Biochemist: The target is the PIN domain-containing protein from Kyrpidia spormannii: MTRLWCLDTNVLVSGLVFQGPEQVLIRPLQHYREPILWFPTLESELQEVLARKFELTDVDWPSVFPRGTRMVVPEAPPDLIKQAIEDLRDPKDGPILAAARFYKADFLVTGDRDLLVLAPMEKTLRILTTKEVSCQNLGQDIACNHEIPPGPYNPSRRPADPQG

The starting minibinder is: MRRRPSRRTMRRLARRLLRRLGGPSSTVSRQLRRLRRPPPYPADPEDVRFAVEQVRAVLADPDASRSTIVFAMAGLLNRLDAMR

A model of the two together, with the target as the first chain:
Amino acid sequence: MTRLWCLDTNVLVSGLVFQGPEQVLIRPLQHYREPILWFPTLESELQEVLARKFELTDVDWPSVFPRGTRMVVPEAPPDLIKQAIEDLRDPKDGPILAAARFYKADFLVTGDRDLLVLAPMEKTLRILTTKEVSCQNLGQDIACNHEIPPGPYNPSRRPADPQG
Amino acid sequence: MRRRPSRRTMRRLARRLLRRLGGPSSTVSRQLRRLRRPPPYPADPEDVRFAVEQVRAVLADPDASRSTIVFAMAGLLNRLDAMR
């Protein structure tokens, strides 16, 4: 089964524009069409950052982020956003946490401590930093899984390239 | 084995993107300066291919916004710098 990814705004901006660990994560997802959860609050925050930091006001996401990479979904239900806010110190993270929970994402990749502190409490959602994804070889597993011709999904183990 | 796009190809694509923007301007220069960063490591051939594919998709879209063009150009130039 293809894994479902939720990436916060900073991870997306860094990985799409700059070279670095976020780009190493995002490149295989785009290439092998692993879905990245895409919802209104995420897109609004991304546009706000691009406008504020780079004076880019109207980026066309289908042109930048090919079809099959974005899983475009509605905002999570308001009641679930309210419930997510109750778990958080900062309510601004409510929509992303609620979306990750509601749509059953496998991973939420973030550097935000308010989200990371919840990782032990989540049963099925893995809340990780980009470094943790790299150290656990999750990005490399994605690449290895998608190098095989189409057919029944058959994940294979590959030697890890340790981060440290 | 897939071949990495050449530096000449990437420079040609960057010039085409600049032509779509109406040539050099102080606005485009400022936007690119904010989006350009020194590469932390040499270019991965797959990363270069992704940047080129993104740019070609943008060039094929006559309705691509100026912001989309600048964004794609910055990504291409960041990877071109890493090929040195």
């Amino acid at each position: 089964m293809t894994r479902l990814w939720c990436l916060d705004t900073n991870v997306l901006v860094s990985g799409l524009v700059f070279q670095g660990p976020e780009q190493v994560l995002i490149r295989p997802l785009q290439h092998y069409r692993e879905p990245i959860l895409w919802f209104p609050t995420l897109e609004s925050e991304l546009q706000e950052v691009l406008a504020r930091k780079f004076e880019l006001t109207d980026v066309d996401w289908p042109s930048v982020f090919p079809r099959g990479t974005r899983m475009v979904v509605p905002e999570a239900p308001p009641d679930l956003i309210k419930q997510a806010i109750e778990d958080l110190r900062d309510p601004k993270d409510g929509p992303i946490l609620a979306a990750a929970r509601f749509y059953k994402a496998d991973f939420l990749v973030t550097g935000d401590r308010d989200l990371l502190v919840l990782a032990p409490m989540e049963k099925t959602l893995r809340i990780l930093t980009t470094k943790e994804v790299s150290c656990q070889n999750l990005g490399q597993d994605i690449a290895c899984n998608h190098e095989i011709p189409p057919g029944p999904y058959n994940p294979s183990r590959r030697p890890a390239d340790p981060q440290g | 084995m897939r071949r990495r796009p050449s530096r000449r190809t990437m420079r040609r694509l960057a010039r085409r993107l600049l032509r779509r923007l109406g040539g050099p301007s102080s606005t485009v220069s400022r936007q690119l300066r904010r989006l350009r960063r020194p590469p932390p490591y040499p270019a991965d051939p797959e990363d270069v291919r992704f940047a080129v594919e993104q740019v070609r998709a943008v060039l094929a879209d006559p309705d691509a916004s100026r912001s989309t063009i600048v964004f794609a150009m910055a990504g291409l130039l960041n990877r071109l710098d890493a090929m040195r």

Structural biologist: All structures and binding changes here come from computation, not measurement.

Biochemist: Binder Phe50 rests against target Gln30, and binder Thr68 hydrogen-bonds to the backbone of target Asp60. If I introduce Phe50His + Thr68Ile, does predicted binding go down?

Structural biologist: Yes, sharply, and no reliable pose emerges. Histidine is more polar than phenylalanine and isoleucine lacks threonine's hydroxyl, so either swap could be responsible.

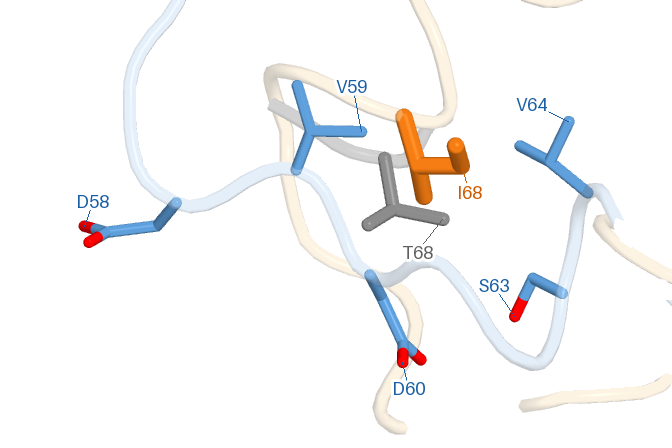
Thr68Ile near target Asp60, Ser63 and Val64, with the old side chain gray, the new one orange and target residues blue. The close-ups each come from a single predicted structure, whose polar contacts are dashed; the text goes by what most predictions agree on, which may be fewer bonds.

Biochemist: Binder Tyr41 touches target Gln19 and Gly20, and binder Arg79 hydrogen-bonds to target Val17's backbone. Does Tyr41Ala + Arg79Tyr make a weaker binder?

Structural biologist: Yes, weaker in the prediction. Ala41 makes no lasting contact, Tyr79 meets target Gln19 and Gln23, and the pose shifts. Losing the ring at 41 or the backbone bond at 79 may explain it.

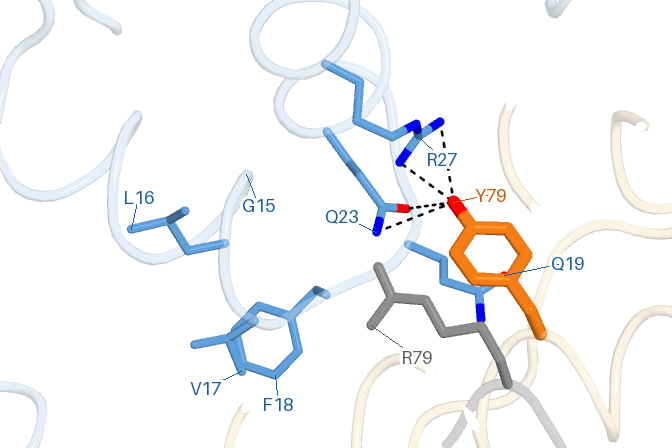
Arg79Tyr beside target Val17, Gln19 and Gln23.

Biochemist: Binder Ala43 grazes target Gln19. Binder Ser67 nestles against target Leu56, Asp58 and Val59, hydrogen-bonding to Asp58 and Thr57's backbone. With Ala43Thr + Ser67Tyr, would binding get stronger?

Structural biologist: No, it is predicted to weaken greatly, with no dependable pose. I suspect tyrosine is too large for serine's niche, though the swap at 43 may contribute.

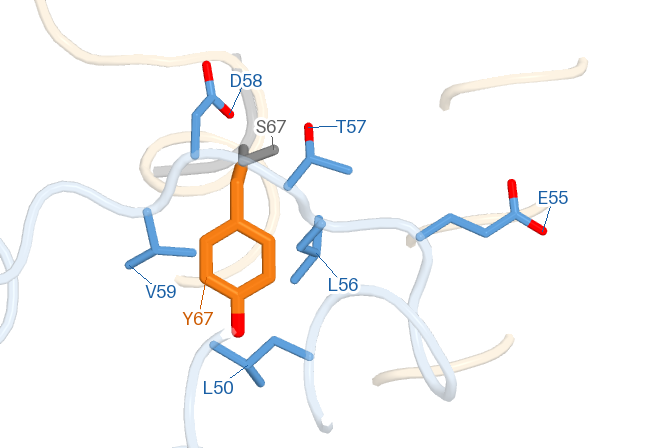
Ser67Tyr near target Leu56, Thr57 and Asp58, with the variant laid onto the template's pose.

Biochemist: Binder Asp44 forms a salt bridge with target Arg27. What would you expect Asp44Asn to do to binding, if anything?

Structural biologist: Probably nothing; the prediction hardly moves. Neutral Asn44 only brushes Arg27, suggesting that this loop's salt bridge adds little. We keep the starting template.

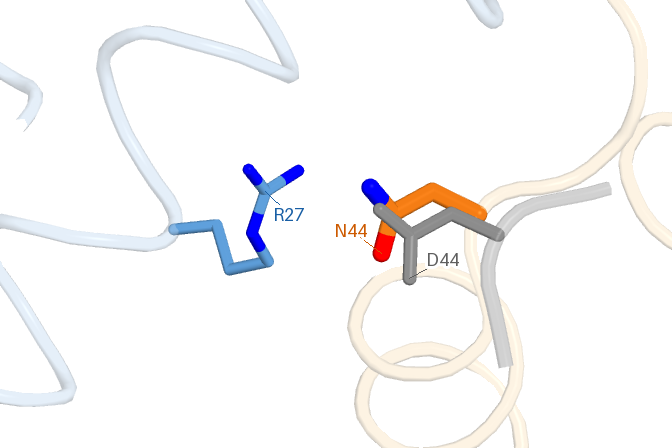
Asp44Asn next to target Arg27.

Biochemist: Back to binder Ala43, near target Gln19, and binder Thr68, bonded to target Asp60's backbone. Is Ala43Ser + Thr68Leu worth pursuing?

Structural biologist: No, it is predicted to bind far worse, without a trustworthy pose. Both variants that make position 68 hydrophobic fare badly, which suggests threonine's hydrogen bond matters, although neither isolates it.

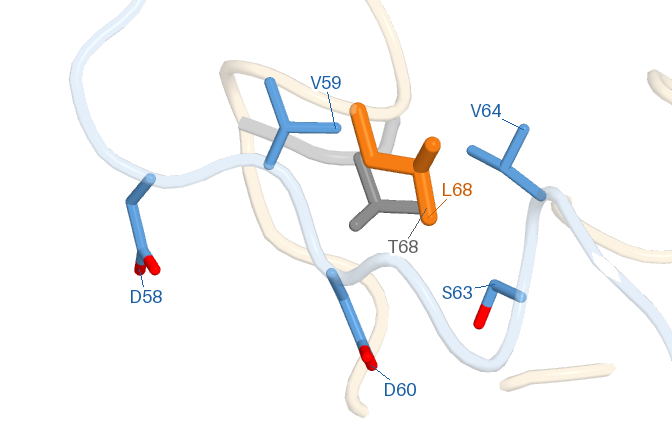
Thr68Leu near target Asp60, Ser63 and Val64.

Biochemist: Binder Arg37, in a loop, lies against target Phe18. If I introduce Arg37Leu, does binding go down?

Structural biologist: Yes, the modelled drop is large. Leu37 still touches Phe18, so the contacts don't explain it. Perhaps arginine's reach, or its positive charge beside an aromatic ring, matters.

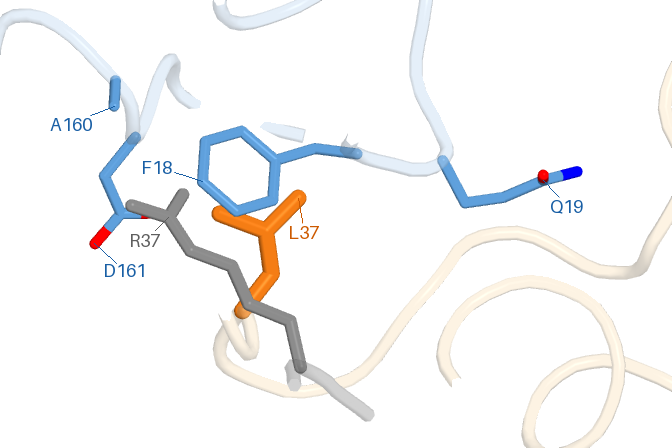
Arg37Leu beside target Phe18 and Gln19.

Biochemist: Binder Leu35 sits against target Val17, Phe54 and Leu56. Does Leu35Phe + Arg37Glu, which also changes the partner of target Phe18, weaken binding?

Structural biologist: Yes, it is computed to be much weaker, and the pose becomes uncertain. Phenylalanine may crowd that hydrophobic patch, and glutamate reverses the charge at an already sensitive position. I can't separate the two.

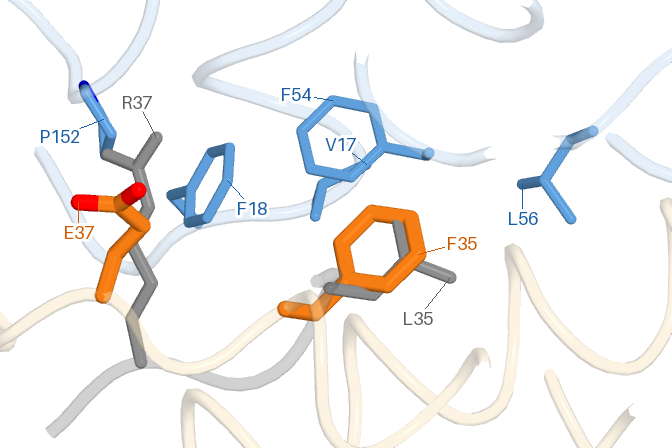
Leu35Phe + Arg37Glu near target Val17, Phe18, Phe54 and Leu56.

Biochemist: Binder Asp44 pairs with target Arg27, while binder Gln54 touches target Val64 and hydrogen-bonds to its backbone. If the binder carried Asp44Gln + Gln54Glu, would binding get stronger?

Structural biologist: No, predicted binding stays about the same. Gln44 has no stable partner, Glu54 skims target Leu16, Ser63 and Val64, and binder Asp47 gains a hydrogen bond to target Gln19. Both original polar links look dispensable, unless that gain compensates. The template is unchanged.

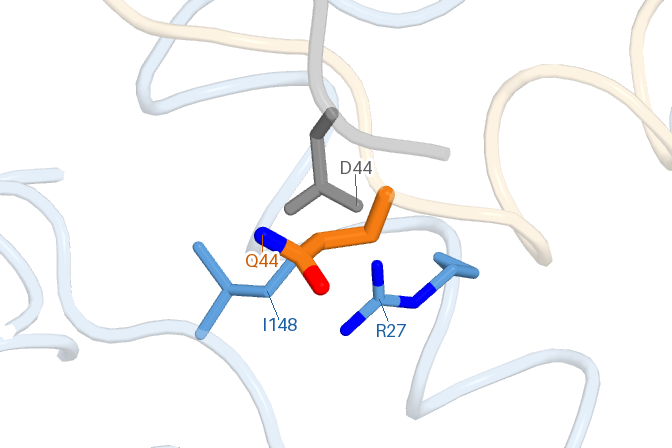
Asp44Gln near target Arg27 and Ile148.

Biochemist: What do you expect from Gln54Leu alone, replacing that binder contact with target Val64?

Structural biologist: Probably much weaker binding; the prediction yields no convincing pose. Glutamate also gives up the hydrogen bond and is tolerated, so leucine's shape, branching nearer the backbone, is the likelier problem.

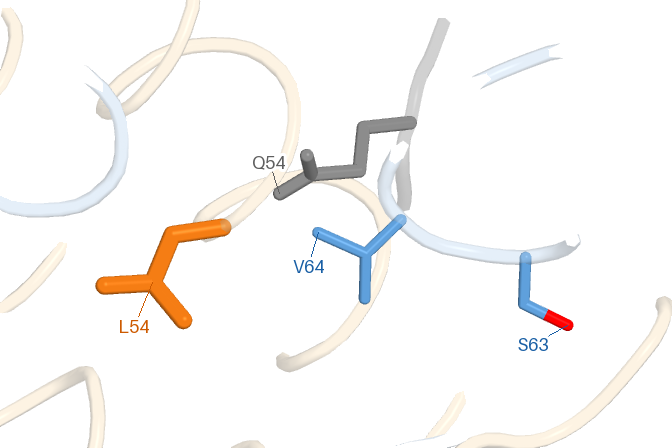
Gln54Leu near target Ser63 and Val64, with the variant laid onto the template's pose.

Biochemist: Binder Asp47 touches and hydrogen-bonds to target Gln23. Is Asp47Ser worth pursuing?

Structural biologist: Yes, it is predicted to bind better and becomes the template. Ser47 lightly touches target Gln19, Gln23 and Ile26, while binder Tyr41 loses its bond to target Gly20's backbone. The contacts offer no clear reason, but a small neutral residue may be easier to accommodate than a charged one.

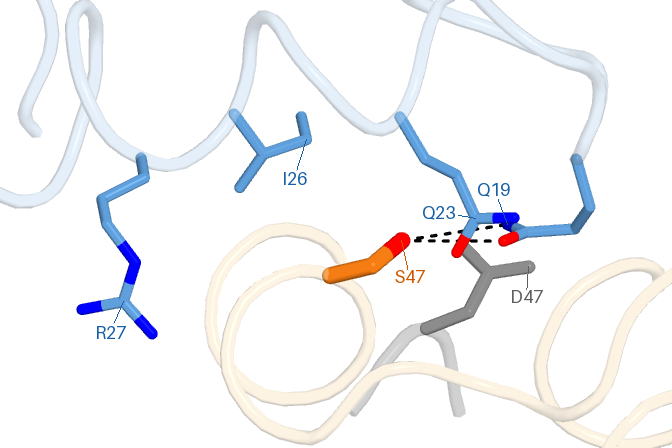
Asp47Ser among target Gln19, Gln23, Ile26 and Arg27.

Biochemist: Now binder Tyr41 touches target Gly20, Pro21, Pro149 and Pro150 and bonds to Gly151's backbone. Binder Gln54 still bonds to target Val64's backbone and also touches Pro66. If I introduce Tyr41Phe + Gln54Met, does binding go down?

Structural biologist: No, it goes up in the model, and both swaps join the template. Phe41 keeps Gly20 and Pro21, Met54 keeps Val64 and Pro66, and binder Ala82 now reaches target Gln19. Nonpolar packing apparently suffices at both sites, and unbranched methionine may fit where leucine doesn't. Either swap could supply the gain.

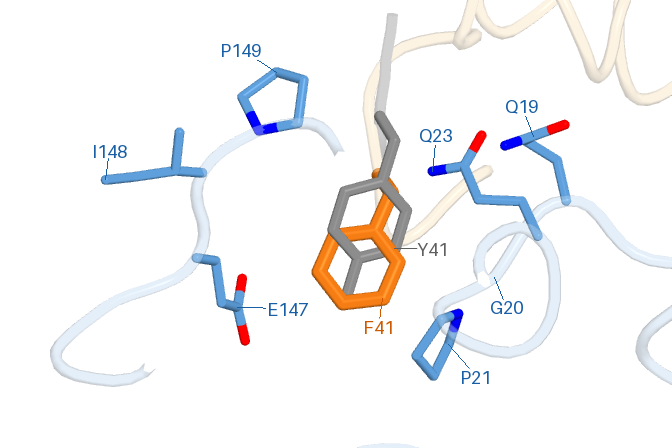
Tyr41Phe beside target Gln19, Gly20 and Pro21.

Biochemist: Binder Pro40 lies on target Gln19 and Gly20, and binder Gly75 grazes target Leu16 and Val17. Does Pro40Glu + Gly75Ala make a weaker binder?

Structural biologist: No, a stronger one by prediction, so the template takes both. Glu40 touches Gly20 and forms a backbone-to-backbone hydrogen bond with Gln19, plausibly because it has the amide hydrogen proline lacks. Ala75's contacts stay light, but it may steady its helix. Binder Arg2 also no longer sits near the like-charged target Arg67. The credit can't be divided.

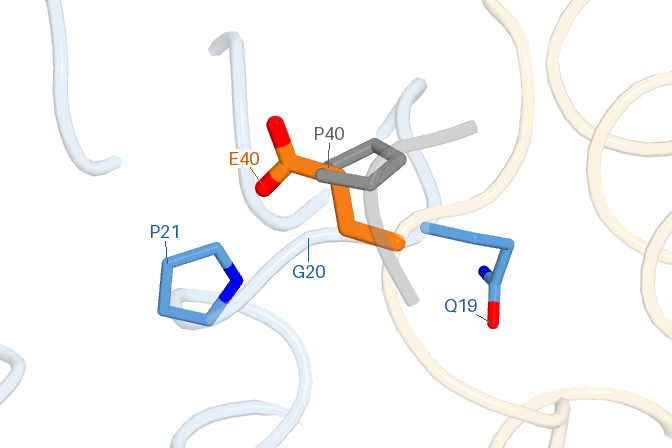
Pro40Glu beside target Gln19, Gly20 and Pro21.

Biochemist: Binder Arg37 still leans on target Phe18. With Arg37Ile, would binding get stronger?

Structural biologist: No, predicted binding falls steeply. Ile37 keeps Phe18, but binder Arg30 and Gln31 lose their salt bridge and backbone bond to target Glu55, despite new contacts elsewhere with target Ser63. As with leucine, hydrophobic contact alone seems unable to replace arginine.

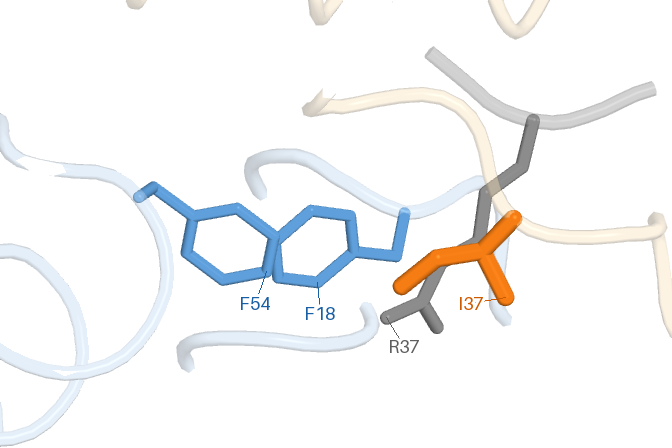
Arg37Ile near target Phe18 and Phe54.

Biochemist: Binder Glu46 rests on target Arg27, and binder Arg49 just reaches target Gln30. What would you expect of Glu46Arg + Arg49Pro?

Structural biologist: Probably weaker binding, going by the model. Arg46 puts a positive charge beside Arg27, and Pro49, still only skimming Gln30, sits in a helix. Repulsion, helix distortion or both could be at work.

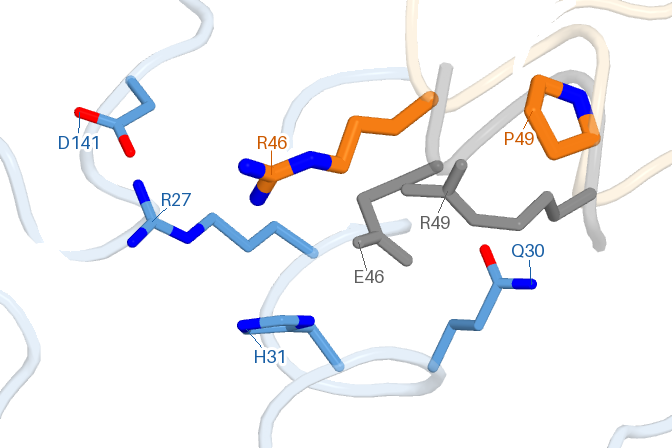
Glu46Arg + Arg49Pro near target Arg27, Gln30 and His31.

Biochemist: Binder Gln31 touches target Leu56 and bonds to Glu55's backbone, while binder Thr68 bonds to target Asp60's backbone. Is Gln31Lys + Thr68Lys worth pursuing?

Structural biologist: No, it is predicted to bind far worse. Lys68 gains a salt bridge with Asp60 and a hydrogen bond to target Ser63, and Lys31 touches Glu55, but both backbone bonds disappear. Those may matter more than the new charge pair, though neither swap is isolated.

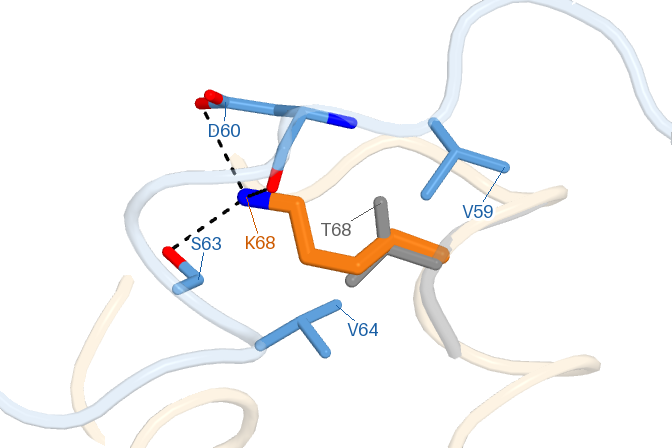
Thr68Lys near target Asp60 and Ser63, with the template laid onto the variant's pose.

Biochemist: Which design comes out best overall?

Structural biologist: The one carrying Pro40Glu + Tyr41Phe + Asp47Ser + Gln54Met + Gly75Ala. It is predicted to bind far better than the start, with a confidently modelled interface: MRRRPSRRTMRRLARRLLRRLGGPSSTVSRQLRRLRRPPEFPADPESVRFAVEMVRAVLADPDASRSTIVFAMAALLNRLDAMR

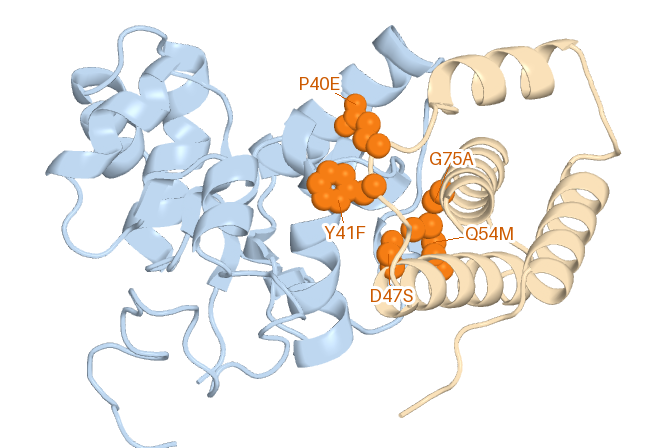
The whole final complex, with the target pale blue, the binder pale orange and side chains that differ from the start as orange spheres.

Biochemist: So what does this target want from a binder?

Structural biologist: The predictions favor hydrophobic packing ringed by hydrogen bonds to the target's backbone. Binder Phe71 covers target Leu16, Val17, Leu50, Leu56, Val59 and Val64, flanked by binder Leu35, Phe50 and Val70. Binder Arg30 and Arg34 pair with target Glu55, while binder Gln31, Ser65, Ser67, Thr68, Asn78 and Arg79 bond to target backbone. Several of these are never varied, so their importance rests on the modelled structure.

On the binder, single swaps support arginine at 37 and small, neutral serine at 47. Paired swaps suggest a free backbone amide at 40, an aromatic ring at 41, an unbranched side chain at 54, small hydroxyl residues at 67 and 68, and alanine at 75. The charge at 44 looks optional.

The predictions argue against branched hydrophobics at 37 and leucine at 54. More tentatively, avoid extra bulk at 35, 67 or 68, proline at 49, and positive charge facing target Arg27.